The target is a DUF433 domain-containing protein from Planctomycetia.

Target sequence: MPTKTETQYHHLEPRPGSNYRQLFLKGRRIRAAVVDEAIHGPDPFTPEEFASEYQVPLEAVREALEYVAQNRPLIEQERDHEAARLRARGLGGPTQG

Starting nanobody, numbered sequentially along the chain: QVQLQESGGGLVQPGGSLRLSCTASESIFRIYIMGWYRQISGKERELVARIESEESDGDYSDSVKGRFTITRDNTKNTVYLQMNSLKRGDTAVYYCNALARLSGGLRRIWGQGTQVTVSS

Here is the predicted structure of the unmutated complex.
């Protein structure tokens, strides 16, 4: 079966010019990976709680979770790039933060 | 340990103004969303205003739209809530909230709350 693409998601969209190639919640600056981490992380939301809290359709949350599951290599790669970027900031010394 | 520090609450007359501030600690690596919620006595906590990390405009509940303005200082990890034309029904504990990445991962972070009382 072909993997779903960004054109098959009603509630996700790309953000050209961002540091991330993954899809975002449509109309928000929240990456699909952030939705997945919020639900599966150490302080989890339910999907309903996330949708209510951030005023997006519940289907948008479900699309984000499906998208992450089907694009895990990209999601992990971008997580690793973000972590490296943050470490580089910390290596700039005490006065630069 | 406290990760969000609120200030600016107090007592004000109807029609008056207050400005709330919320500053995230340096241990927070990235903030995706910051906002203000309030809990009116006897009611559930409700959204007041929210701003996403790269937005210039916020989202507002209908009850405060046109009266309250959320702004963000990207250089200080700080959000402000300018509250104008305050009404007695705005009396509540106001909580800062963030969806943010810390060293231990992505967290929902709440402030301890600041009391706003609108009374003559």
């Amino acid at each position: 079966m072909p993997t779903k693409t960004e054109t098959q998601y009603h509630h996700l969209e790309p953000r050209p010019g961002s540091n991330y190639r993954q899809l975002f919640l449509k109309g928000r600056r929240i990456r699909a990976a952030v939705v997945d981490e919020a639900i599966h992380g150490p302080d989890p939301f339910t999907p309903e709680e996330f949708a209510s809290e951030y005023q997006v359709p519940l289907e948008a949350v479900r699309e984000a979770l499906e998208y992450v599951a089907q694009n895990r290599p990209l999601i992990e790669q971008e997580r690793d790039h973000e972590a490296a970027r943050l470490r580089a900031r910390g290596l700039g010394g005490p006065t630069q933060g | 340990q406290v990760q969000l520090q609120e200030s600016g609450g107090g007592l004000v007359q109807p029609g008056g103004s207050l400005r709330l501030s919320c500053t995230a600690s340096e241990s927070i690596f990235r903030i995706y969303i910051m906002g203000w919620y309030r809990q009116i006595s006897g009611k559930e906590r409700e959204l007041v205003a929210r701003i996403e990390s790269e937005e210039s405009d916020g989202d507002y509940s209908d009850s405060v739209k046109g009266r309250f303005t959320i702004t963000r200082d990207n250089t200080k990890n700080t959000v402000y809530l300018q509250m104008n034309s305050l009404k007695r029904g705005d009396t509540a504990v106001y909580y800062c909230n963030a969806l943010a990445r810390l060293s231990g991962g992505l967290r929902r972070i709440w402030g301890q709350g600041t009391q706003v009382t609108v009374s003559s």

Every structure and binding outcome described here was predicted by a model, and none was measured.

## Design 1: Glu54 and Arg107

Mutating the binder's Glu54 to Met in CDR2 and Arg107 to Asn in CDR3 was predicted to be harmful. Glu54 had made no consistent contact, while Arg107 had rested against the target's loop residues Pro42 and Asp43. The model could not place the double mutant with confidence, so neither mutation could be singled out. The starting nanobody remained the current lead.

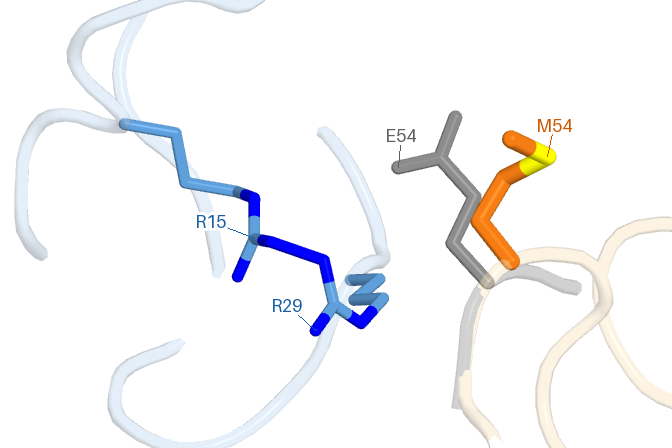
Glu54 to Met, overlaid on the earlier pose near target Arg15 and Arg29, with the old side chain gray, the new one orange and target residues blue. These views use one predicted model apiece and draw its polar contacts as dashes; the discussion ignores those that don't recur across predictions.

## Design 2: Phe29

With Phe29 changed to Leu in CDR1, the nanobody was far more likely to bind, by the model. The phenylalanine ring had lain against the target's helical Leu86, whereas the leucine met target Gly92. A smaller, nonaromatic side chain may have fitted more easily here, though this exchange of contacts hardly explained so large a gain. This design became the current lead.

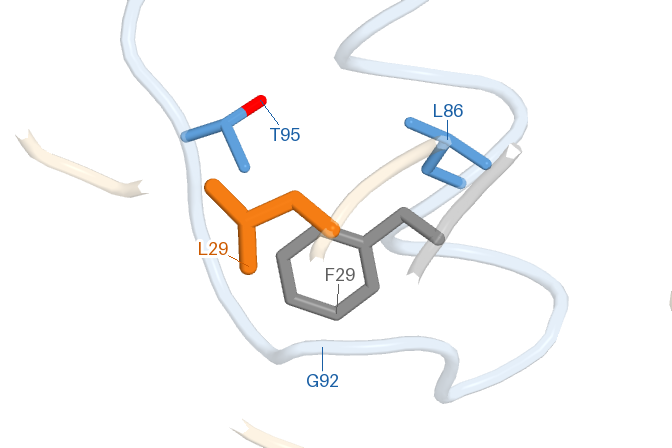
Phe29 to Leu, with target Leu86, Gly92 and Thr95.

## Design 3: Tyr32 and Leu99

Tyr32 to His in CDR1, combined with Leu99 to Phe in CDR3, underperformed the current lead badly in silico. His32 kept the tyrosine's contact with target Val34, but hydrogen-bonded to target Glu37 in place of Glu82. Leu99 had nestled against target Phe45 and Tyr54; the bulkier Phe99 kept Phe45, gave up Tyr54 and reached Val34 and Ala38. Either rearrangement could have been costly, and both mutations were dropped.

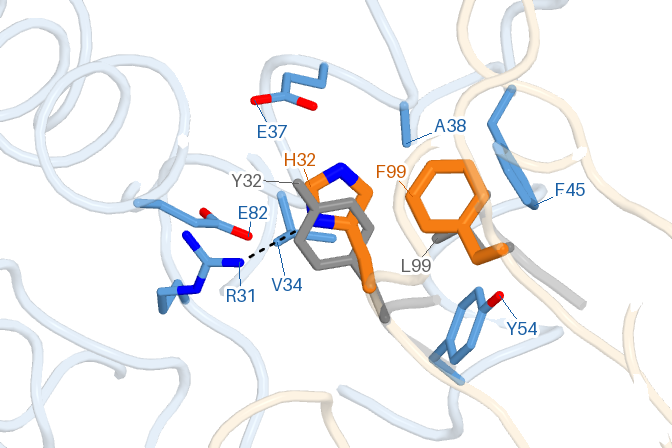
Tyr32 to His and Leu99 to Phe, with target Val34, Glu37, Phe45, Tyr54 and Glu82 among the residues drawn.

## Design 4: Leu99

On its own, Leu99 to His was predicted to be very harmful. Histidine still touched target Phe45 and Tyr54 and even added a hydrogen bond to Tyr54, but the binder's pose moved. This aromatic patch probably suited leucine's compact, nonpolar shape better than a flat, polar ring. Leu99 stayed.

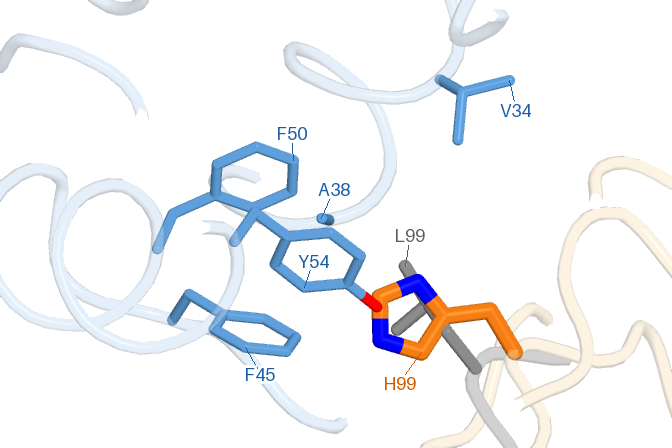
Leu99 to His, with target Val34, Ala38, Phe45, Phe50 and Tyr54.

## Design 5: Arg108

Changing Arg108 to Asn in CDR3 made the nanobody much less likely to bind, by the model. Arg108 had held a target loop through a salt bridge to Asp43, a main-chain hydrogen bond to that residue, a hydrogen bond to the Pro44 backbone and packing against Phe45. Asparagine kept only the Phe45 contact. The pose also shifted, and the binder's Tyr32, Tyr37 and Arg50 lost hydrogen bonds, so the damage may have come from this wider disturbance. The mutation was discarded.

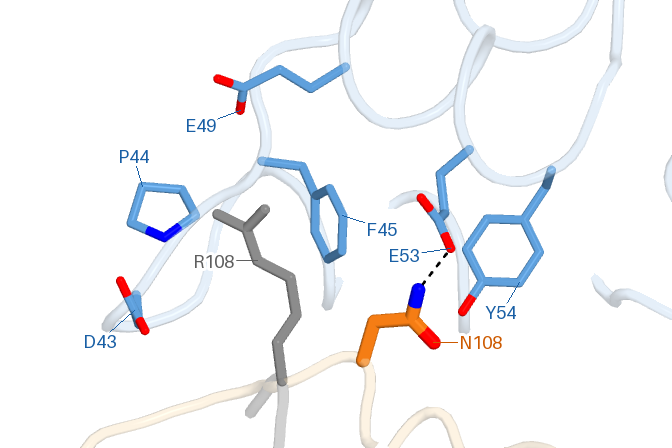
Arg108 to Asn, with target Asp43, Pro44, Phe45, Glu49, Glu53 and Tyr54.

## Design 6: Ser53 and Ser56

The CDR2 pair Ser53 to Pro and Ser56 to Thr underperformed by a wide margin in silico. Ser53 had only grazed target Arg29, and Ser56 and both replacements made no lasting contact. Elsewhere, the binder's Tyr37 and Arg50 switched hydrogen-bond partners around target Glu53, and its Glu52 lost target Ile30. Proline restricts the backbone and might have reshaped CDR2, but it was not tried alone. Both serines were retained.

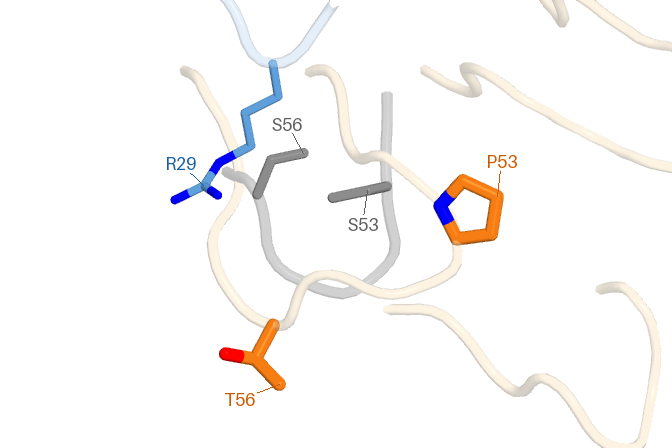
Ser53 to Pro and Ser56 to Thr, with target Arg29.

## Design 7: Tyr32

Tyr32 to Ala was predicted to be severely harmful. Tyrosine had linked two helical target residues, lying against Val34 and hydrogen-bonding to Glu82, and alanine reached neither. The pose changed, and the binder's Arg30 lost its salt bridge to target Glu82 as well. A long aromatic side chain with a polar tip seemed to anchor this region, and Tyr32 was kept.

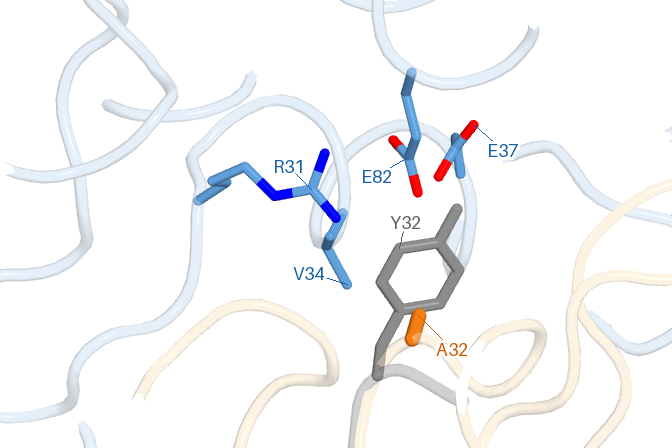
Tyr32 to Ala, with target Arg31, Val34, Glu37 and Glu82.

## Design 8: Asp59 and Arg108

Together, Asp59 to Lys in CDR2 and Arg108 to Val were predicted to be harmless, though no improvement. Asp59 had just brushed target Arg28, and lysine put a like charge beside it. Val108 kept only target Phe45, much as asparagine had, but this time the binder's Arg107 formed a salt bridge to target Asp43, and its Arg50 formed one to target Glu53. These may have compensated, or nonpolar valine may have suited Phe45 better than asparagine did. The current lead was unchanged.

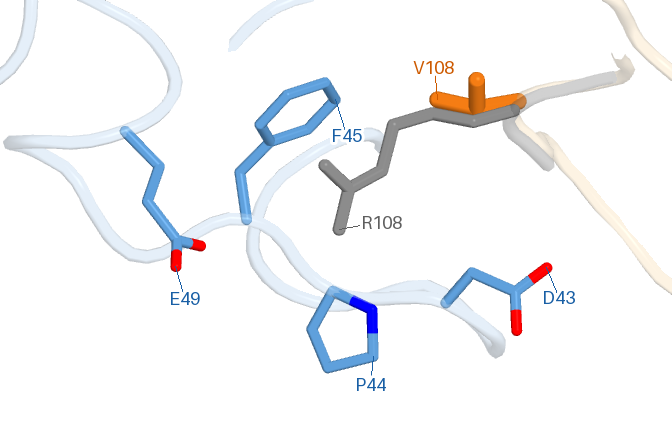
Arg108 to Val, with target Asp43, Pro44, Phe45 and Glu49.

## Design 9: Arg107

Arg107 to Tyr outperformed the current lead in silico. In that lead, the arginine had packed only against target Pro42, while tyrosine covered both Pro42 and Asp43. Aromatic rings often stack well on proline, which may explain why a broad, flat side chain suited this loop. The design became the current lead.

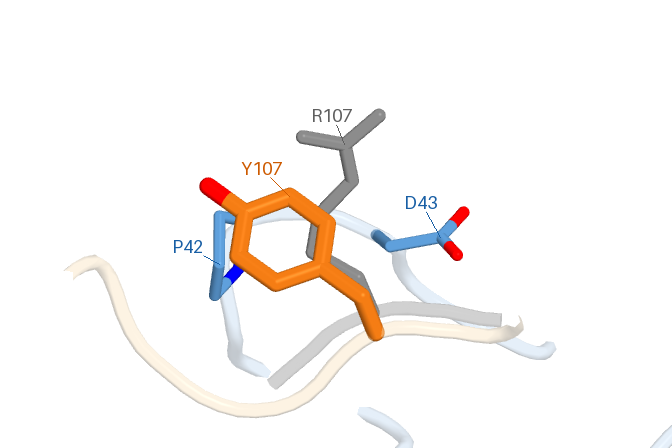
Arg107 to Tyr, with target Pro42 and Asp43.

## Design 10: Glu52 and Ser53

A design carrying Glu52 to Phe and Ser53 to Asp in CDR2 was more likely to bind, by the model. Phe52 preserved the packing against target Arg28 and Ile30, but gave up glutamate's salt bridge to Arg28 and hydrogen bond to the Arg29 backbone. The binder's Glu55 took over both polar interactions. Asp53, like serine, only skimmed target Arg29, though its negative charge may have suited this arginine-rich loop. The credit could not be divided, and both mutations entered the current lead.

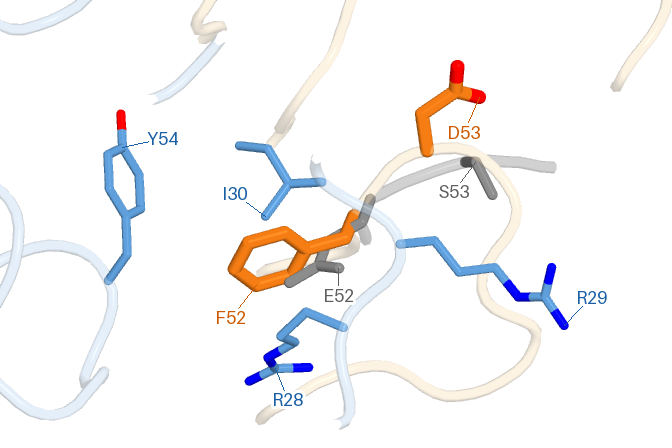
Glu52 to Phe and Ser53 to Asp, with target Arg28, Arg29, Ile30 and Tyr54.

## Design 11: Tyr32 and Leu99

Pairing Tyr32 to Asn with Leu99 to Met left the nanobody far less likely to bind, by the model. Asn32 touched target Val34 but lacked the hydrogen bond to Glu82, while Met99 kept target Phe45 and Tyr54 and added Ala38. The binder's Arg30 also lost its hydrogen bond to target Tyr20, and its Glu55 lost target Arg28. Every replacement for Tyr32 had forfeited the Glu82 bond, making that a plausible cause, though methionine could have contributed. Neither mutation was kept.

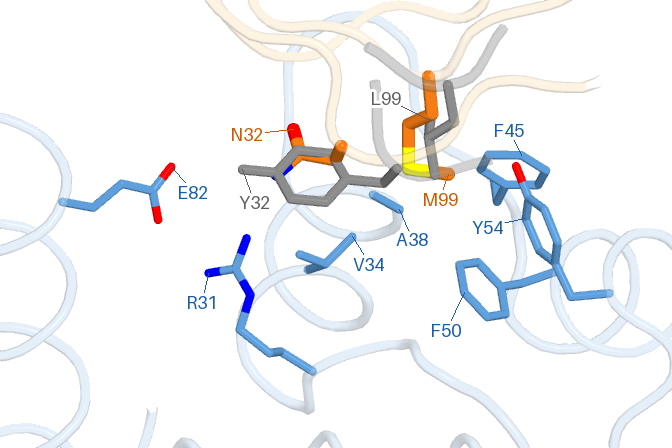
Tyr32 to Asn and Leu99 to Met, with target Val34, Ala38, Phe45, Tyr54 and Glu82 among the residues drawn.

## Design 12: Arg50

In CDR2, Arg50 to His performed about as well as the current lead in silico. Histidine stayed against target Tyr54 but lost arginine's salt bridge and backbone hydrogen bond to target Glu53. Those polar contacts apparently added little, perhaps because exposed charges are also well satisfied by water. With nothing gained, Arg50 remained.

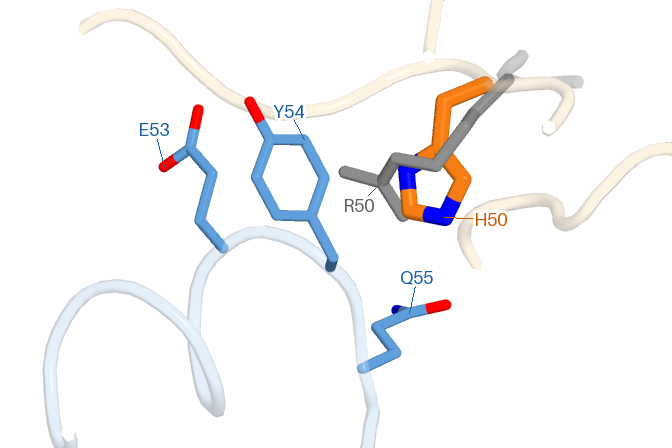
Arg50 to His, with target Glu53, Tyr54 and Gln55.

## Design 13: Arg101

Arg101 to Ser in CDR3 was predicted to be neutral. The salt bridge to the target's helical Glu37 disappeared and serine found no stable partner, while the binder's Tyr32 gained a hydrogen bond to target Arg31. The bridge therefore seemed dispensable, or at least easy to offset. The current lead kept Arg101.

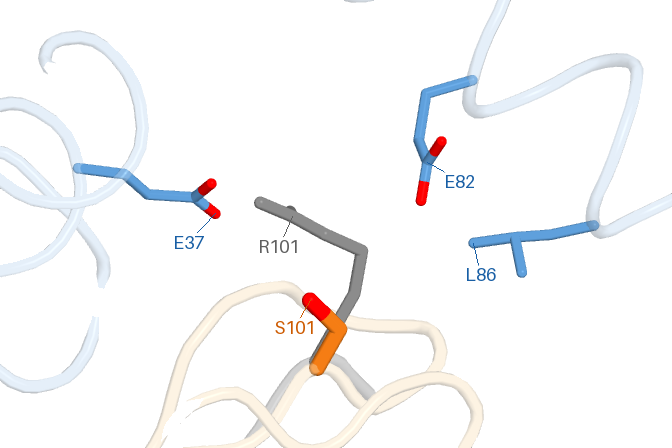
Arg101 to Ser, with target Glu37, Glu82 and Leu86.

## Design 14: Gly104

After Gly104 was mutated to Tyr in CDR3, the nanobody was about equally likely to bind, by the model. Both residues made only marginal contact with target Pro42. The added ring presumably had too little surface within reach to matter, and it was not adopted.

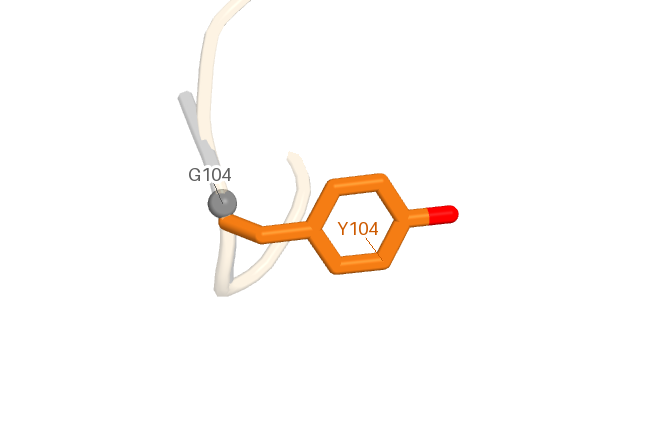
Gly104 to Tyr, with no target residue near enough to be drawn.

## Design 15: Arg108

Arg108 to Lys matched the current lead closely in silico. Lysine reproduced the salt bridge and main-chain hydrogen bond to target Asp43, the bond to the Pro44 backbone and the packing on Asp43 and Phe45. Its long, positively charged side chain appeared to do the same job as arginine, which was left in place.

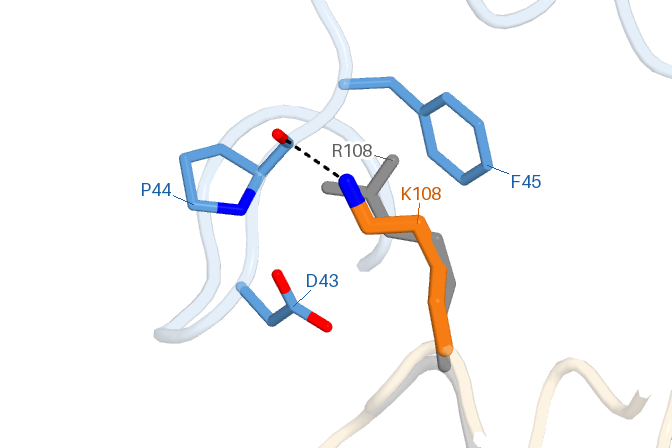
Arg108 to Lys, with target Asp43, Pro44 and Phe45.

## Design 16: Phe52

Phe52 to Asp was predicted to be neither helpful nor harmful. The ring had lain on target Arg28 and Ile30. Aspartate touched Arg29 and Ile30, formed a salt bridge to Arg28 and hydrogen-bonded to the Arg29 backbone, while the binder's Glu55 let go of Arg28. Positions 52 and 55 thus seemed able to trade the acidic role, and the ring was not essential. Phe52 stayed in the current lead.

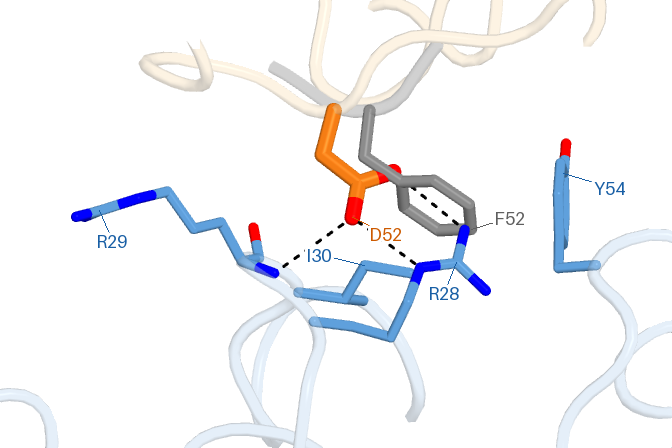
Phe52 to Asp, with target Arg28, Arg29, Ile30 and Tyr54.

## Design 17: Ile33

Ile33 to Met in CDR1 underperformed in silico. Isoleucine had contacted both target Ile30 and Tyr54, whereas methionine kept only Tyr54, which the binder's Phe52 now also touched. A branched, less flexible side chain probably filled the space between these target residues better. The mutation was set aside.

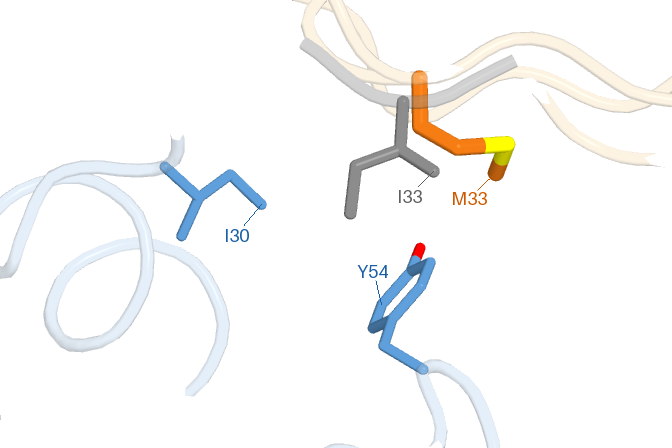
Ile33 to Met, with target Ile30 and Tyr54.

## The final design and the target's preferences

The best design overall was design 10, which carried Phe29 to Leu, Glu52 to Phe, Ser53 to Asp and Arg107 to Tyr. It far outperformed the starting nanobody in silico, and its interface was modelled with confidence.

Final sequence: QVQLQESGGGLVQPGGSLRLSCTASESILRIYIMGWYRQISGKERELVARIFDEESDGDYSDSVKGRFTITRDNTKNTVYLQMNSLKRGDTAVYYCNALARLSGGLYRIWGQGTQVTVSS

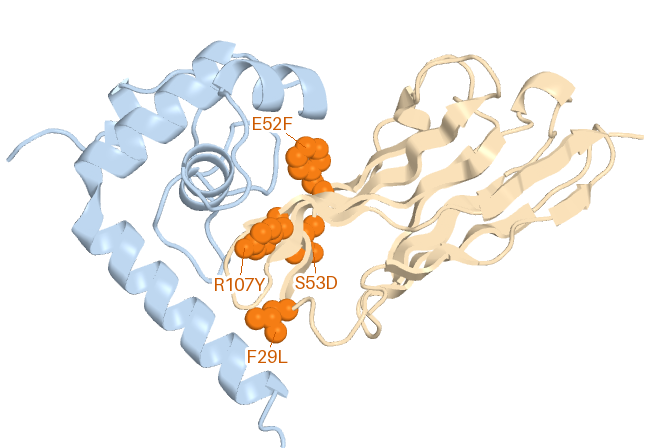
The final complex, with the target pale blue, the binder pale orange and the side chains that differ from the start as orange spheres.

The predictions favored closely fitted side chains on the target's nonpolar surface: binder Leu99 against target Phe45 and Tyr54, Ile33 against target Ile30 and Tyr54, and Tyr32 spanning target Val34 and Glu82. They also preferred leucine to phenylalanine at binder position 29, although it made no steady contact in the final model.

Along the target loop from Pro42 to Phe45, the model favored tyrosine at binder position 107 and arginine or lysine at 108, with valine tolerated there in one paired design. Target Arg28 and Arg29 were well served by an acidic residue at binder position 52 or 55. The salt bridges from binder Arg50 and Arg101 each appeared optional.

The predictions argued against shrinking the binder's Tyr32, replacing Leu99 with histidine, or placing methionine at 33 or asparagine at 108. Phenylalanine or methionine at 99 and proline at 53 were also suspect, but were tried only alongside other mutations.